The target, a bacterial ArnR1-like winged helix-turn-helix domain-containing protein: MLSRYDILKLISEMNPATLQALYDEISDKDKDGYSLIEELDYLLSQGLIEEYEEKGSIAYKLTEAGIKELEVLGGAVS

The starting binder, an antibody Fv: VH: QVQLVQSGAEVKKPGESVKVSCKASGYNFAESYIHWVRQAPGQGLEWMGWILALFDITQYNEKFKGRVTITADKSTSTAYMELSSLRSEDTAVYYCARRKNRDLYWGQGTTVTVSS VL: DIQMTQSPSSLSASVGDRVTITCKASQNINKVLAWYQQKPGKAPKLLISSASSLQSGVPSRFSGSGSGTDFTLTISSLQPEDFATYFCQQSYSSPYTFGQGTKVEIK

Computed backbone of the complex, before any changes:
């Protein structure tokens, strides 16, 4: 199961966090990619991440709100 | 330059199917969403679904689920929308659109007319 | 499903008029709203993204505002090329839905 913390953490650690790279990292947990796409859409709608184009690929980065949310969730998960 | 070029106008009879093509250029087709939206004459816009060719994933508007099939051919950078069991209320202009930052950039549209 | 309701459905205006079009969402969509312009026989064209961000090449007389459920598109001084139909669209959650449109006509 993909968590909001897991996705935010991966995005924060990757440079760049492309959609393909995110999928490759979590494919054992989400083989067809639907859960990843649903979580990314949610995070975008909440303003926690931004979508951009990196050399023709879809990529993501945390917003300031996303960084704060990751810090909050990191305290709850640890 | 990003371009979406759609197939030509279609005239169909009730009960038939239509398949509209949307050829993309100027960007990485596999790693971008293609949306399908229709507009009946004098009416508003209605989202039908999208495809992300990278994972071969689709999402459909429940209204059309069971009648609409959206596919993509990565080798030709072409998306397709097929609508089956056509009725007169399916007469519309059908648009494909590329998603960038959750916003849509539209093809020229394909007129489909369903008449007996 | 999130219903998008535009007001008015149509309006008549003169060149130079200030035009205001509203869009109301049936639930909170944050700022995840776009405005499109459509001229007869043409595909919609993106004007405003994320409620208020003006697209490159769009004249500065266009502006957008709002958050949550209530959104506004404003044309500060209407020009002849602005007679068109305008649509709002939410992409907050599927199914993505459009307002019914506002037709701006010459008076």
């Amino acid at each position: 199961m993909l968590s909001r913390y897991d996705i935010l953490k991966l995005i924060s650690e990757m440079n760049p966090a492309t959609l393909q790279a995110l999928y490759d990292e979590i494919s054992d947990k989400d083989k067809d990619g639907y859960s990843l796409i649903e979580e990314l859409d949610y995070l975008l709608s909440q303003g926690l991440i931004e979508e951009y184009e990196e050399k023709g690929s879809i990529a993501y980065k945390l917003t300031e709100a996303g960084i704060k949310e990751l810090e909050v969730l990191g305290g709850a998960v640890s | 330059q990003v371009q979406l070029v759609q197939s030509g106008a279609e005239v169909k009879k009730p009960g038939e199917s239509v398949k509209v093509s949307c050829k993309a250029s100027g960007y990485n087709f596999a790693e971008s969403y293609i949306h399908w939206v229709r507009q009946a004459p004098g009416q508003g816009l209605e989202w039908m679904g999208w495809i992300l060719a990278l994972f071969d994933i689709t999402q459909y508007n429940e209204k059309f689920k069971g009648r609409v099939t959206i596919t993509a051919d990565k080798s030709t950078s072409t998306a397709y929308m097929e609508l089956s069991s056509l009725r007169s209320e399916d007469t519309a202009v059908y648009y494909c659109a590329r998603r960038k930052n959750r916003d849509l950039y539209w093809g020229q549209g394909t007129t489909v007319t369903v008449s007996s | 499903d999130i219903q998008m309701t535009q007001s008015p459905s149509s309006l008549s205006a003169s060149v130079g008029d200030r035009v205001t079009i509203t869009c109301k969402a049936s639930q909170n969509i944050n700022k995840v709203l776009a405005w499109y312009q459509q001229k007869p026989g043409k595909a919609p064209k993106l004007l405003i993204s994320s409620a208020s961000s003006l697209q490159s090449g769009v004249p500065s007389r266009f502006s957008g505002s709002g958050s949550g459920t209530d959104f506004t598109l404003t044309i500060s001084s209407l020009q002849p090329e602005d007679f068109a139909t305008y649509f709002c669209q939410q992409s907050y959650s599927s199914p993505y839905t459009f307002g019914q449109g506002t037709k701006v006509e010459i008076k």

The site spanned a helical surface, including Leu19, Tyr23 and much of Gly33 to Gln46, and adjoining strands bearing Glu51 and Ile58. Target residues carry no prefix here, while H: and L: mark the binder's heavy and light chains, each numbered sequentially. All structures and outcomes were computed, and none was measured experimentally. Each candidate was made from and compared with the reference, the best design up to that point.

## Candidate 1

The swaps H:E31Q and H:L54W replaced a glutamate that hydrogen-bonded to and rested against Ser57, and a leucine that touched Leu19. Predicted affinity decreased. H:Gln31 kept only the hydrogen bond, while H:Trp54 lay against Gln20 and Tyr23, perhaps too bulky for the leucine's place.

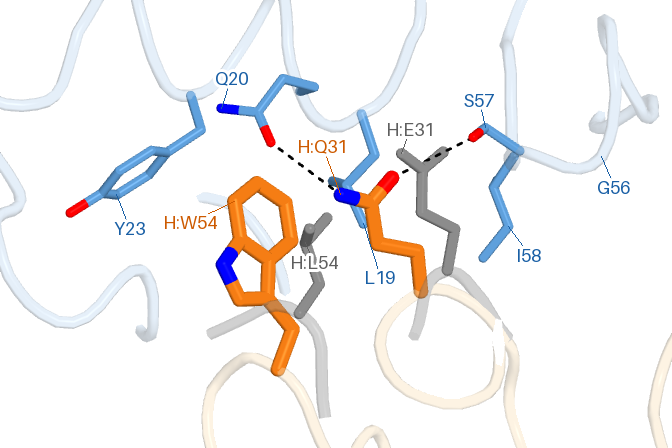
H:E31Q and H:L54W near Leu19, Gln20, Tyr23 and Ser57, with old side chains gray, new ones orange and target residues blue. Here and below, any dashes link polar atoms that lie close in one sampled model; the discussion ignores those that don't recur across predictions.

## Candidate 2

This candidate combined H:L54R, H:I57V, L:V32Y and L:Y92F. H:Leu54 had touched Leu19, and H:Ile57 had covered Gly33 and Tyr34. Both light-chain residues had met Ser45, with L:Tyr92 also hydrogen-bonding to Gln46. The set was expected to hurt binding. In a shifted pose, H:Arg54 bonded to Gln20, H:Val57 reached only Tyr34, L:Tyr32 grazed Leu44 and L:Phe92 kept only Ser45. Several small losses may have added up.

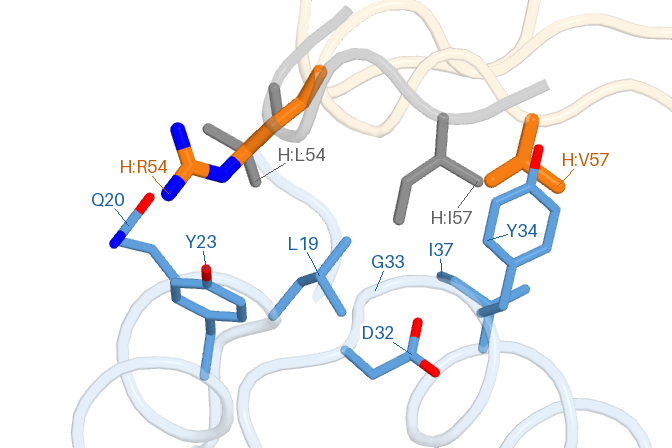
H:I57V and H:L54R beside Leu19, Gln20, Gly33 and Tyr34.

## Candidate 3

In CDR-H3, H:R98D and H:R102A replaced one arginine salt-bridged to Glu53 and another lying against Leu44. Predicted affinity decreased sharply, and the binder could not be placed reliably. Putting a negative charge beside target glutamates was a plausible cause, though the swaps were not separated.

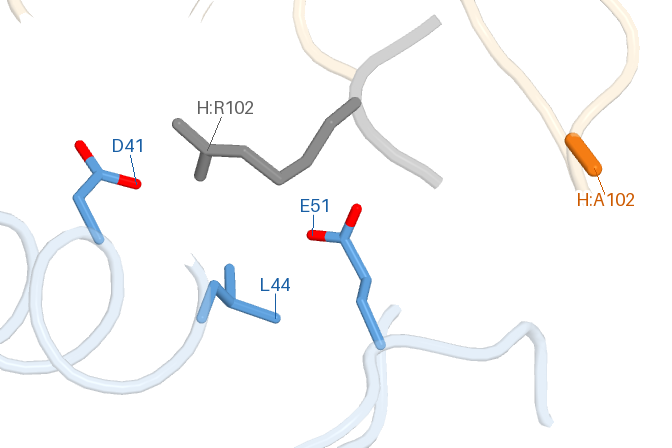
H:R102A near Asp41, Leu44 and Glu51, with the candidate laid onto the reference pose.

## Candidate 4

H:N28L and H:L54A altered residues that brushed Gly56 and Ser57 and touched Leu19, respectively. Alongside them, H:R98H and H:R99Y replaced the arginine paired with Glu53 and the one paired with Asp41 and Glu51. Together they were predicted to weaken binding greatly. No dependable pose emerged, but removing two positive charges opposite an acidic patch probably contributed.

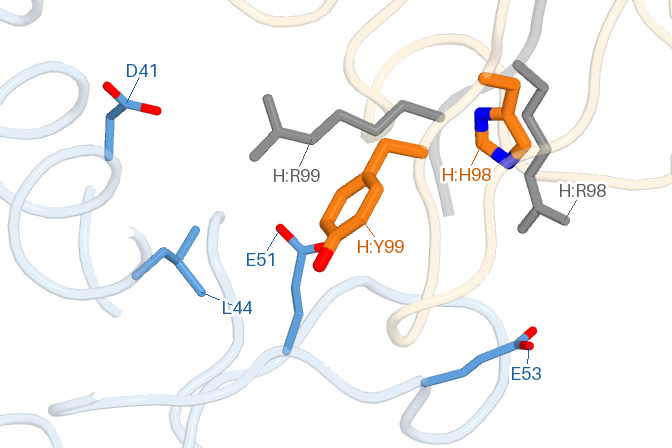
H:R99Y and H:R98H with Asp41, Leu44, Glu51 and Glu53.

## Candidate 5

H:F55L exchanged the ring resting on Leu19 and Tyr23, and H:R99P the arginine bridging Asp41 and Glu51. The pair was expected to hurt binding. H:Leu55 settled against Tyr23, Gly33 and Ile37, whereas H:Pro99 scarcely reached Glu53. Proline cannot form salt bridges and restricts the backbone, which may have outweighed the new packing.

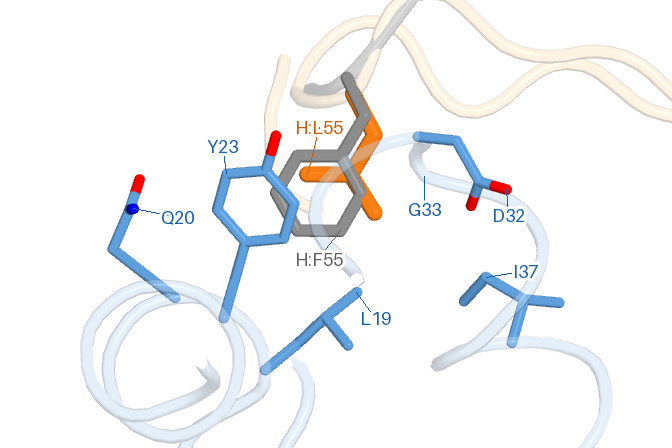
H:F55L among Leu19, Tyr23, Gly33 and Ile37.

## Candidate 6

H:L54M changed the leucine on Leu19, and L:Y92G removed the tyrosine that touched Ser45 and hydrogen-bonded to Gln46. Predicted affinity increased, and this candidate became the reference. H:Met54 leaned on Gln20, while L:Gly92 made only glancing contacts. Elsewhere, H:Gln59 gained a hydrogen bond to Tyr34, although H:Arg99 lost its bridge to Asp41. Removing the large ring may have let neighboring loops settle differently.

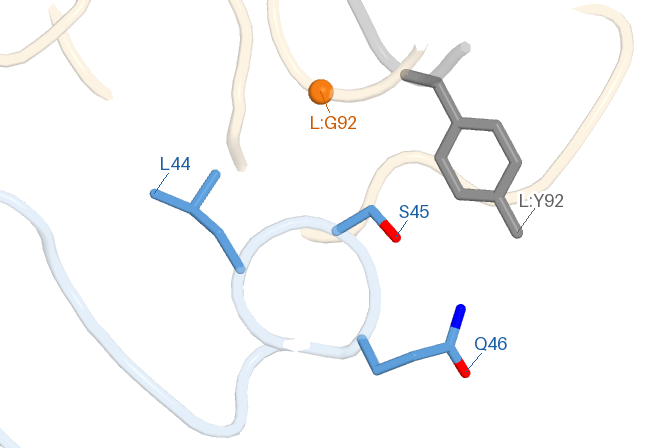
L:Y92G opposite Leu44, Ser45 and Gln46.

## Candidate 7

H:Y33F, L:N30R and L:Y96K came together. H:Tyr33 had rested on Ile58, L:Asn30 had touched Gly47, and L:Tyr96 had hydrogen-bonded to Asp41. The swaps were predicted to strengthen binding, and all were carried forward.

The pose shifted, seating H:Phe33 against Ile37, Leu40, Asp41 and Leu44. L:Lys96 formed a salt bridge with Asp41, while L:Arg30 had no consistent partner. A ring without a hydroxyl probably suited this largely nonpolar patch, with lysine complementing its aspartate. These gains apparently offset the lost bridges from H:Arg98 to Glu53 and H:Arg99 to Glu51.

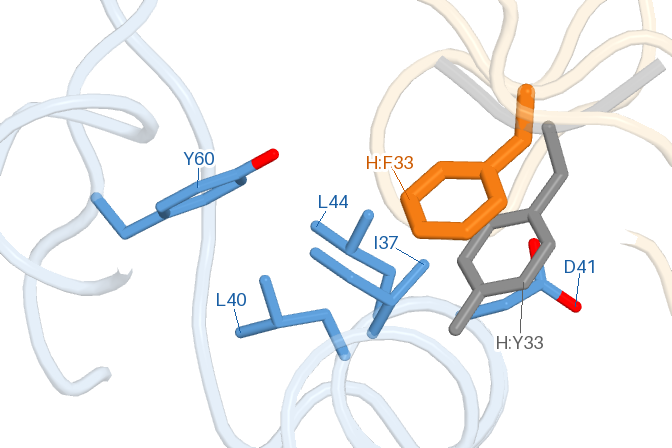
H:Y33F against Ile37, Leu40, Asp41 and Leu44, with the old binder laid onto the new pose.

## Candidate 8

H:A30I changed a residue with no lasting target contact, and L:V32Y a valine that now lay against Gln46. Predicted affinity was essentially unchanged, so the reference stayed. H:Ile30 found no partner. L:Tyr32 kept Gln46 and hydrogen-bonded to Arg4 and Glu69, perhaps gaining little because such bonds replace ones to water.

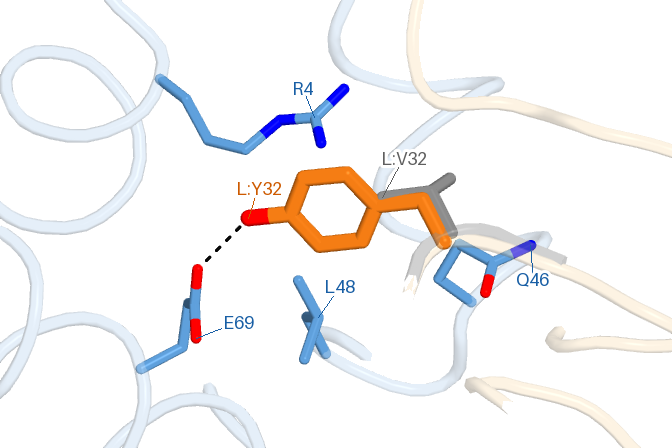
L:V32Y near Arg4, Gln46 and Glu69, with the old binder laid onto the new pose.

## Candidate 9

L:V32Y again replaced the valine on Gln46, this time with H:N28S, at an asparagine that bonded to the Gly56 backbone and touched Ile58. The pair was expected neither to help nor to hurt appreciably, and was not kept. H:Ser28 retained only Ile58, while L:Tyr32 reached Arg4, Gln46 and Glu69. Either the effects cancelled or both were small.

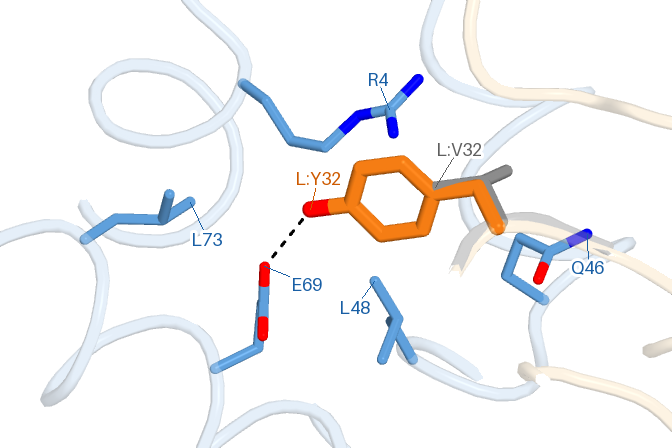
L:V32Y beside Arg4, Gln46, Glu69 and Leu73, with the old binder laid onto the new pose.

## Candidate 10

The swaps were H:M54I, H:F55V and H:R99W. H:Met54 and H:Phe55 had shared Leu19 and Gln20, with the ring also covering Tyr23 and Ile37. H:Arg99 had lain along Leu44 and Ser45, once more bridging to Asp41. A large decrease in predicted affinity followed. H:Ile54 only grazed Leu19, H:Val55 kept just Ile37, and H:Trp99 preserved the packing without the salt bridge. Lost nonpolar coverage and lost charge pairing could both have mattered.

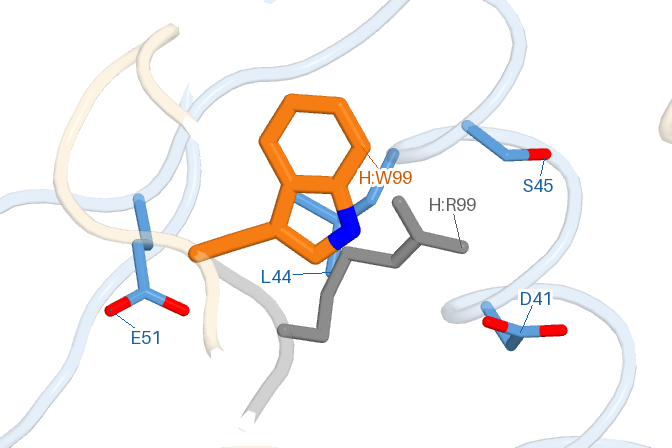
H:R99W with Asp41, Leu44, Ser45 and Glu51.

## Candidate 11

H:Y27F and H:S32Q changed residues that skimmed Ile58 and, in the tyrosine's case, Glu51. With them, H:F55S removed the ring spanning Leu19, Gln20, Tyr23 and Ile37. Binding was predicted to weaken severely, and no trustworthy pose was found. Serine's inability to cover that broad surface was the likeliest explanation, though the other swaps may have contributed.

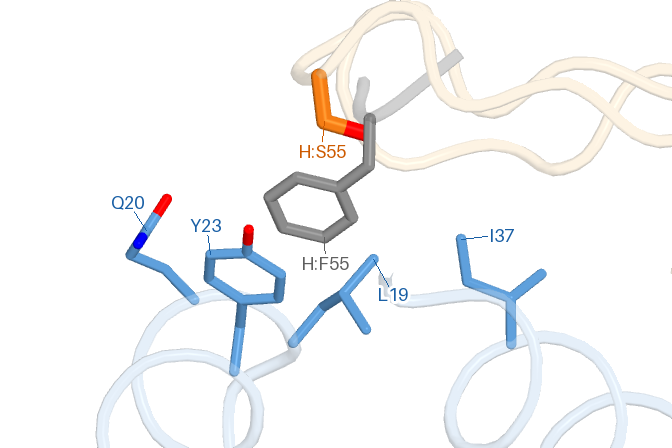
H:F55S with Leu19, Gln20, Tyr23 and Ile37.

## Candidate 12

This candidate carried L:K31S, L:V32Y, L:Q55L and L:S93T. Of the old residues, only L:Val32 had touched the target steadily, at Gln46. The combination was expected to help binding and became the reference.

L:Tyr32 stayed on Gln46 and L:Thr93 brushed Tyr42, while L:Ser31 and L:Leu55 had no regular partners. Nearby, L:Ser50 hydrogen-bonded to the backbone of Gln46, and the L:Ser91 backbone also bonded to that residue. Since L:V32Y had brought no evident gain before, a joint adjustment of the loops seemed likelier than an effect of tyrosine alone.

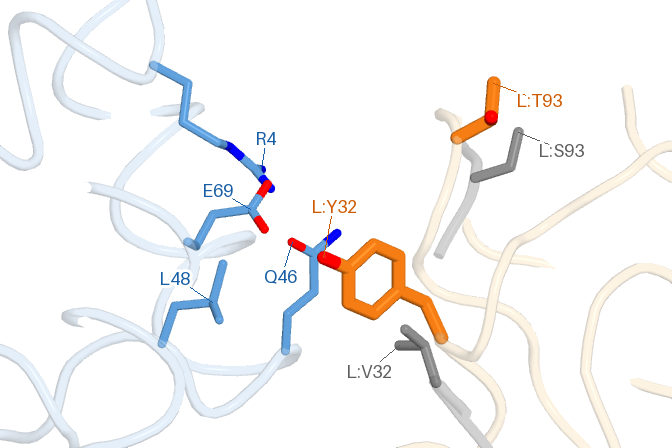
L:V32Y and L:S93T with Arg4, Gln46, Leu48 and Glu69.

## Candidate 13

H:E31D shortened a glutamate that touched Leu19, Ser57 and Ile58 and bonded to the Ile58 backbone. H:F33Y restored a hydroxyl to the ring on Ile37, Leu40, Asp41 and Leu44. L:Y32V and L:G92F changed residues that respectively touched and grazed Gln46. Predicted affinity decreased steeply.

H:Asp31 lost Leu19, and H:Tyr33 bonded to Asp41 but left Leu40 and Leu44. L:Val32 moved to Tyr42, and L:Phe92 found no stable contact. The new hydrogen bond apparently could not repay the lost packing.

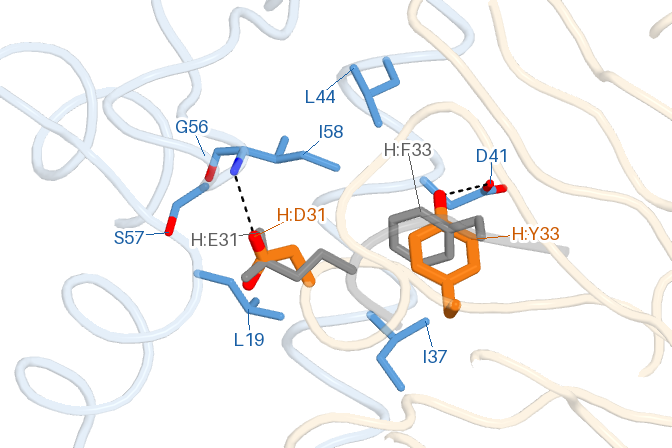
H:E31D and H:F33Y near Leu19, Ile37, Asp41, Leu44 and Ile58.

## Candidate 14

H:E31G removed the side chain on Leu19, Ser57 and Ile58, and H:F55P the ring on Leu19, Gln20, Tyr23 and Ile37. L:R30K and L:K96S replaced residues then salt-bridged to Glu69 and Asp41, respectively. These swaps were expected to hurt binding badly. H:Gly31 hardly reached the target, H:Pro55 kept only Leu19 and Tyr23, and both bridges disappeared. The cost was probably spread over several positions.

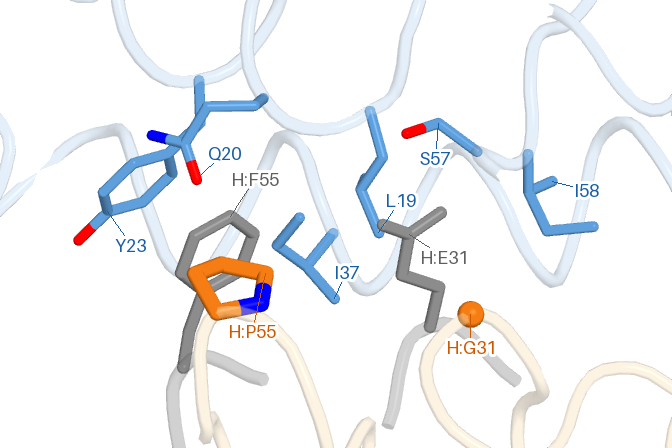
H:E31G and H:F55P near Leu19, Tyr23, Ile37 and Ile58.

## Candidate 15

H:F33Q replaced the ring on Ile37, Leu40, Asp41 and Leu44, and L:S91L a serine whose backbone bonded to Gln46. The pair was predicted to weaken binding greatly. H:Gln33 reached only Ile37 and Asp41, while L:Leu91 met Tyr42 and gave up the Gln46 bond. As in candidate 13, a more polar replacement for H:Phe33 lost both leucines, suggesting that this patch favored a nonpolar ring.

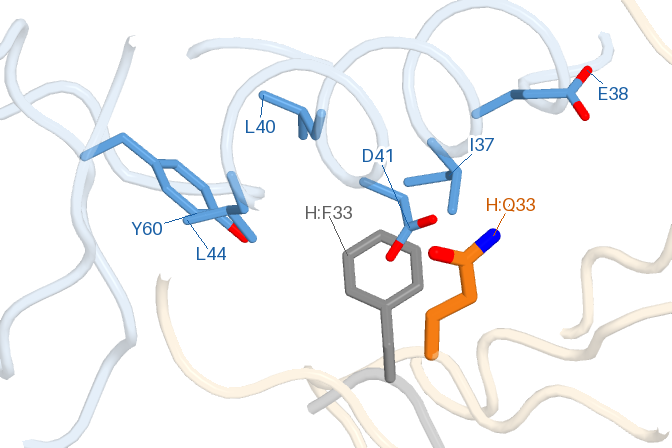
H:F33Q against Ile37, Leu40, Asp41 and Leu44.

## Candidate 16

H:M54L and L:Y32V restored starting residues in place of the methionine on Leu19 and Gln20 and the tyrosine on Gln46. Predicted affinity held about level, and the reference was retained. H:Leu54 still touched Leu19, and L:Val32 still met Gln46. Neither larger side chain appeared essential, nor did the bridge from L:Arg30 to Glu69, which was lost.

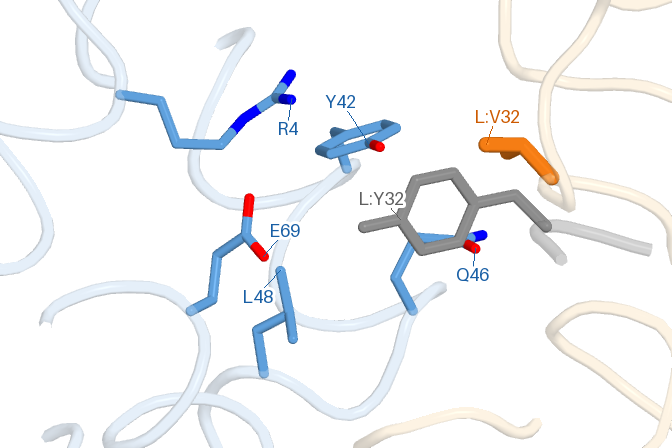
L:Y32V near Arg4, Tyr42, Gln46 and Glu69.

## What the predictions favored

The best design overall was candidate 12: VH: QVQLVQSGAEVKKPGESVKVSCKASGYNFAESFIHWVRQAPGQGLEWMGWILAMFDITQYNEKFKGRVTITADKSTSTAYMELSSLRSEDTAVYYCARRKNRDLYWGQGTTVTVSS VL: DIQMTQSPSSLSASVGDRVTITCKASQNIRSYLAWYQQKPGKAPKLLISSASSLLSGVPSRFSGSGSGTDFTLTISSLQPEDFATYFCQQSGTSPKTFGQGTKVEIK

It carried H:Y33F, H:L54M, L:N30R, L:K31S, L:V32Y, L:Q55L, L:Y92G, L:S93T and L:Y96K. Its interface was modelled with confidence, and its predicted binding was far stronger than that of the starting design.

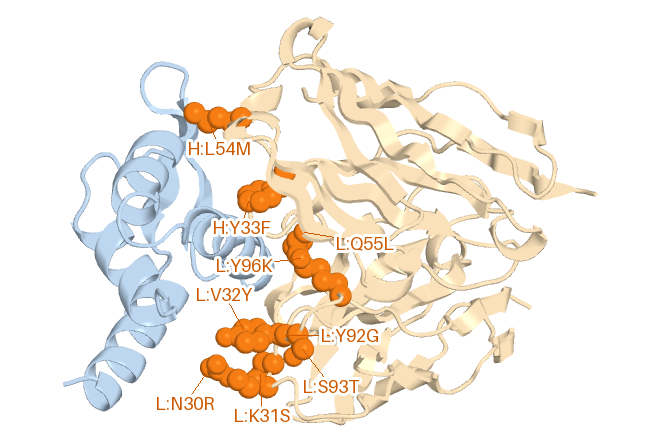
The whole final complex, with the target pale blue, the binder pale orange and side chains that differ from the start as orange spheres.

Because swaps always came in groups, the preferences of single positions remained inferences. The predictions favored nonpolar aromatic rings on the helices: H:Phe33 against Ile37, Leu40 and Leu44, and H:Phe55 across Leu19, Tyr23 and Ile37, supported by H:Trp50, H:Leu52 and H:Ile57. They also favored positive charges opposite the acids, with H:Arg99 and L:Lys96 at Asp41 and H:Arg98 at Glu51. Around this core, the best design had H:Glu31 long enough to reach both Leu19 and Ile58, a minimal residue in L:Gly92, and hydrogen bonds from L:Ser50 and L:Ser91 to Gln46. Leucine and valine together served about as well as H:Met54 and L:Tyr32.

The changes to avoid, according to the predictions, were making H:Phe33 more polar, shrinking H:Phe55, removing the positive charges that faced Asp41 and Glu51, and putting bulky side chains in place of L:Ser91 or L:Gly92.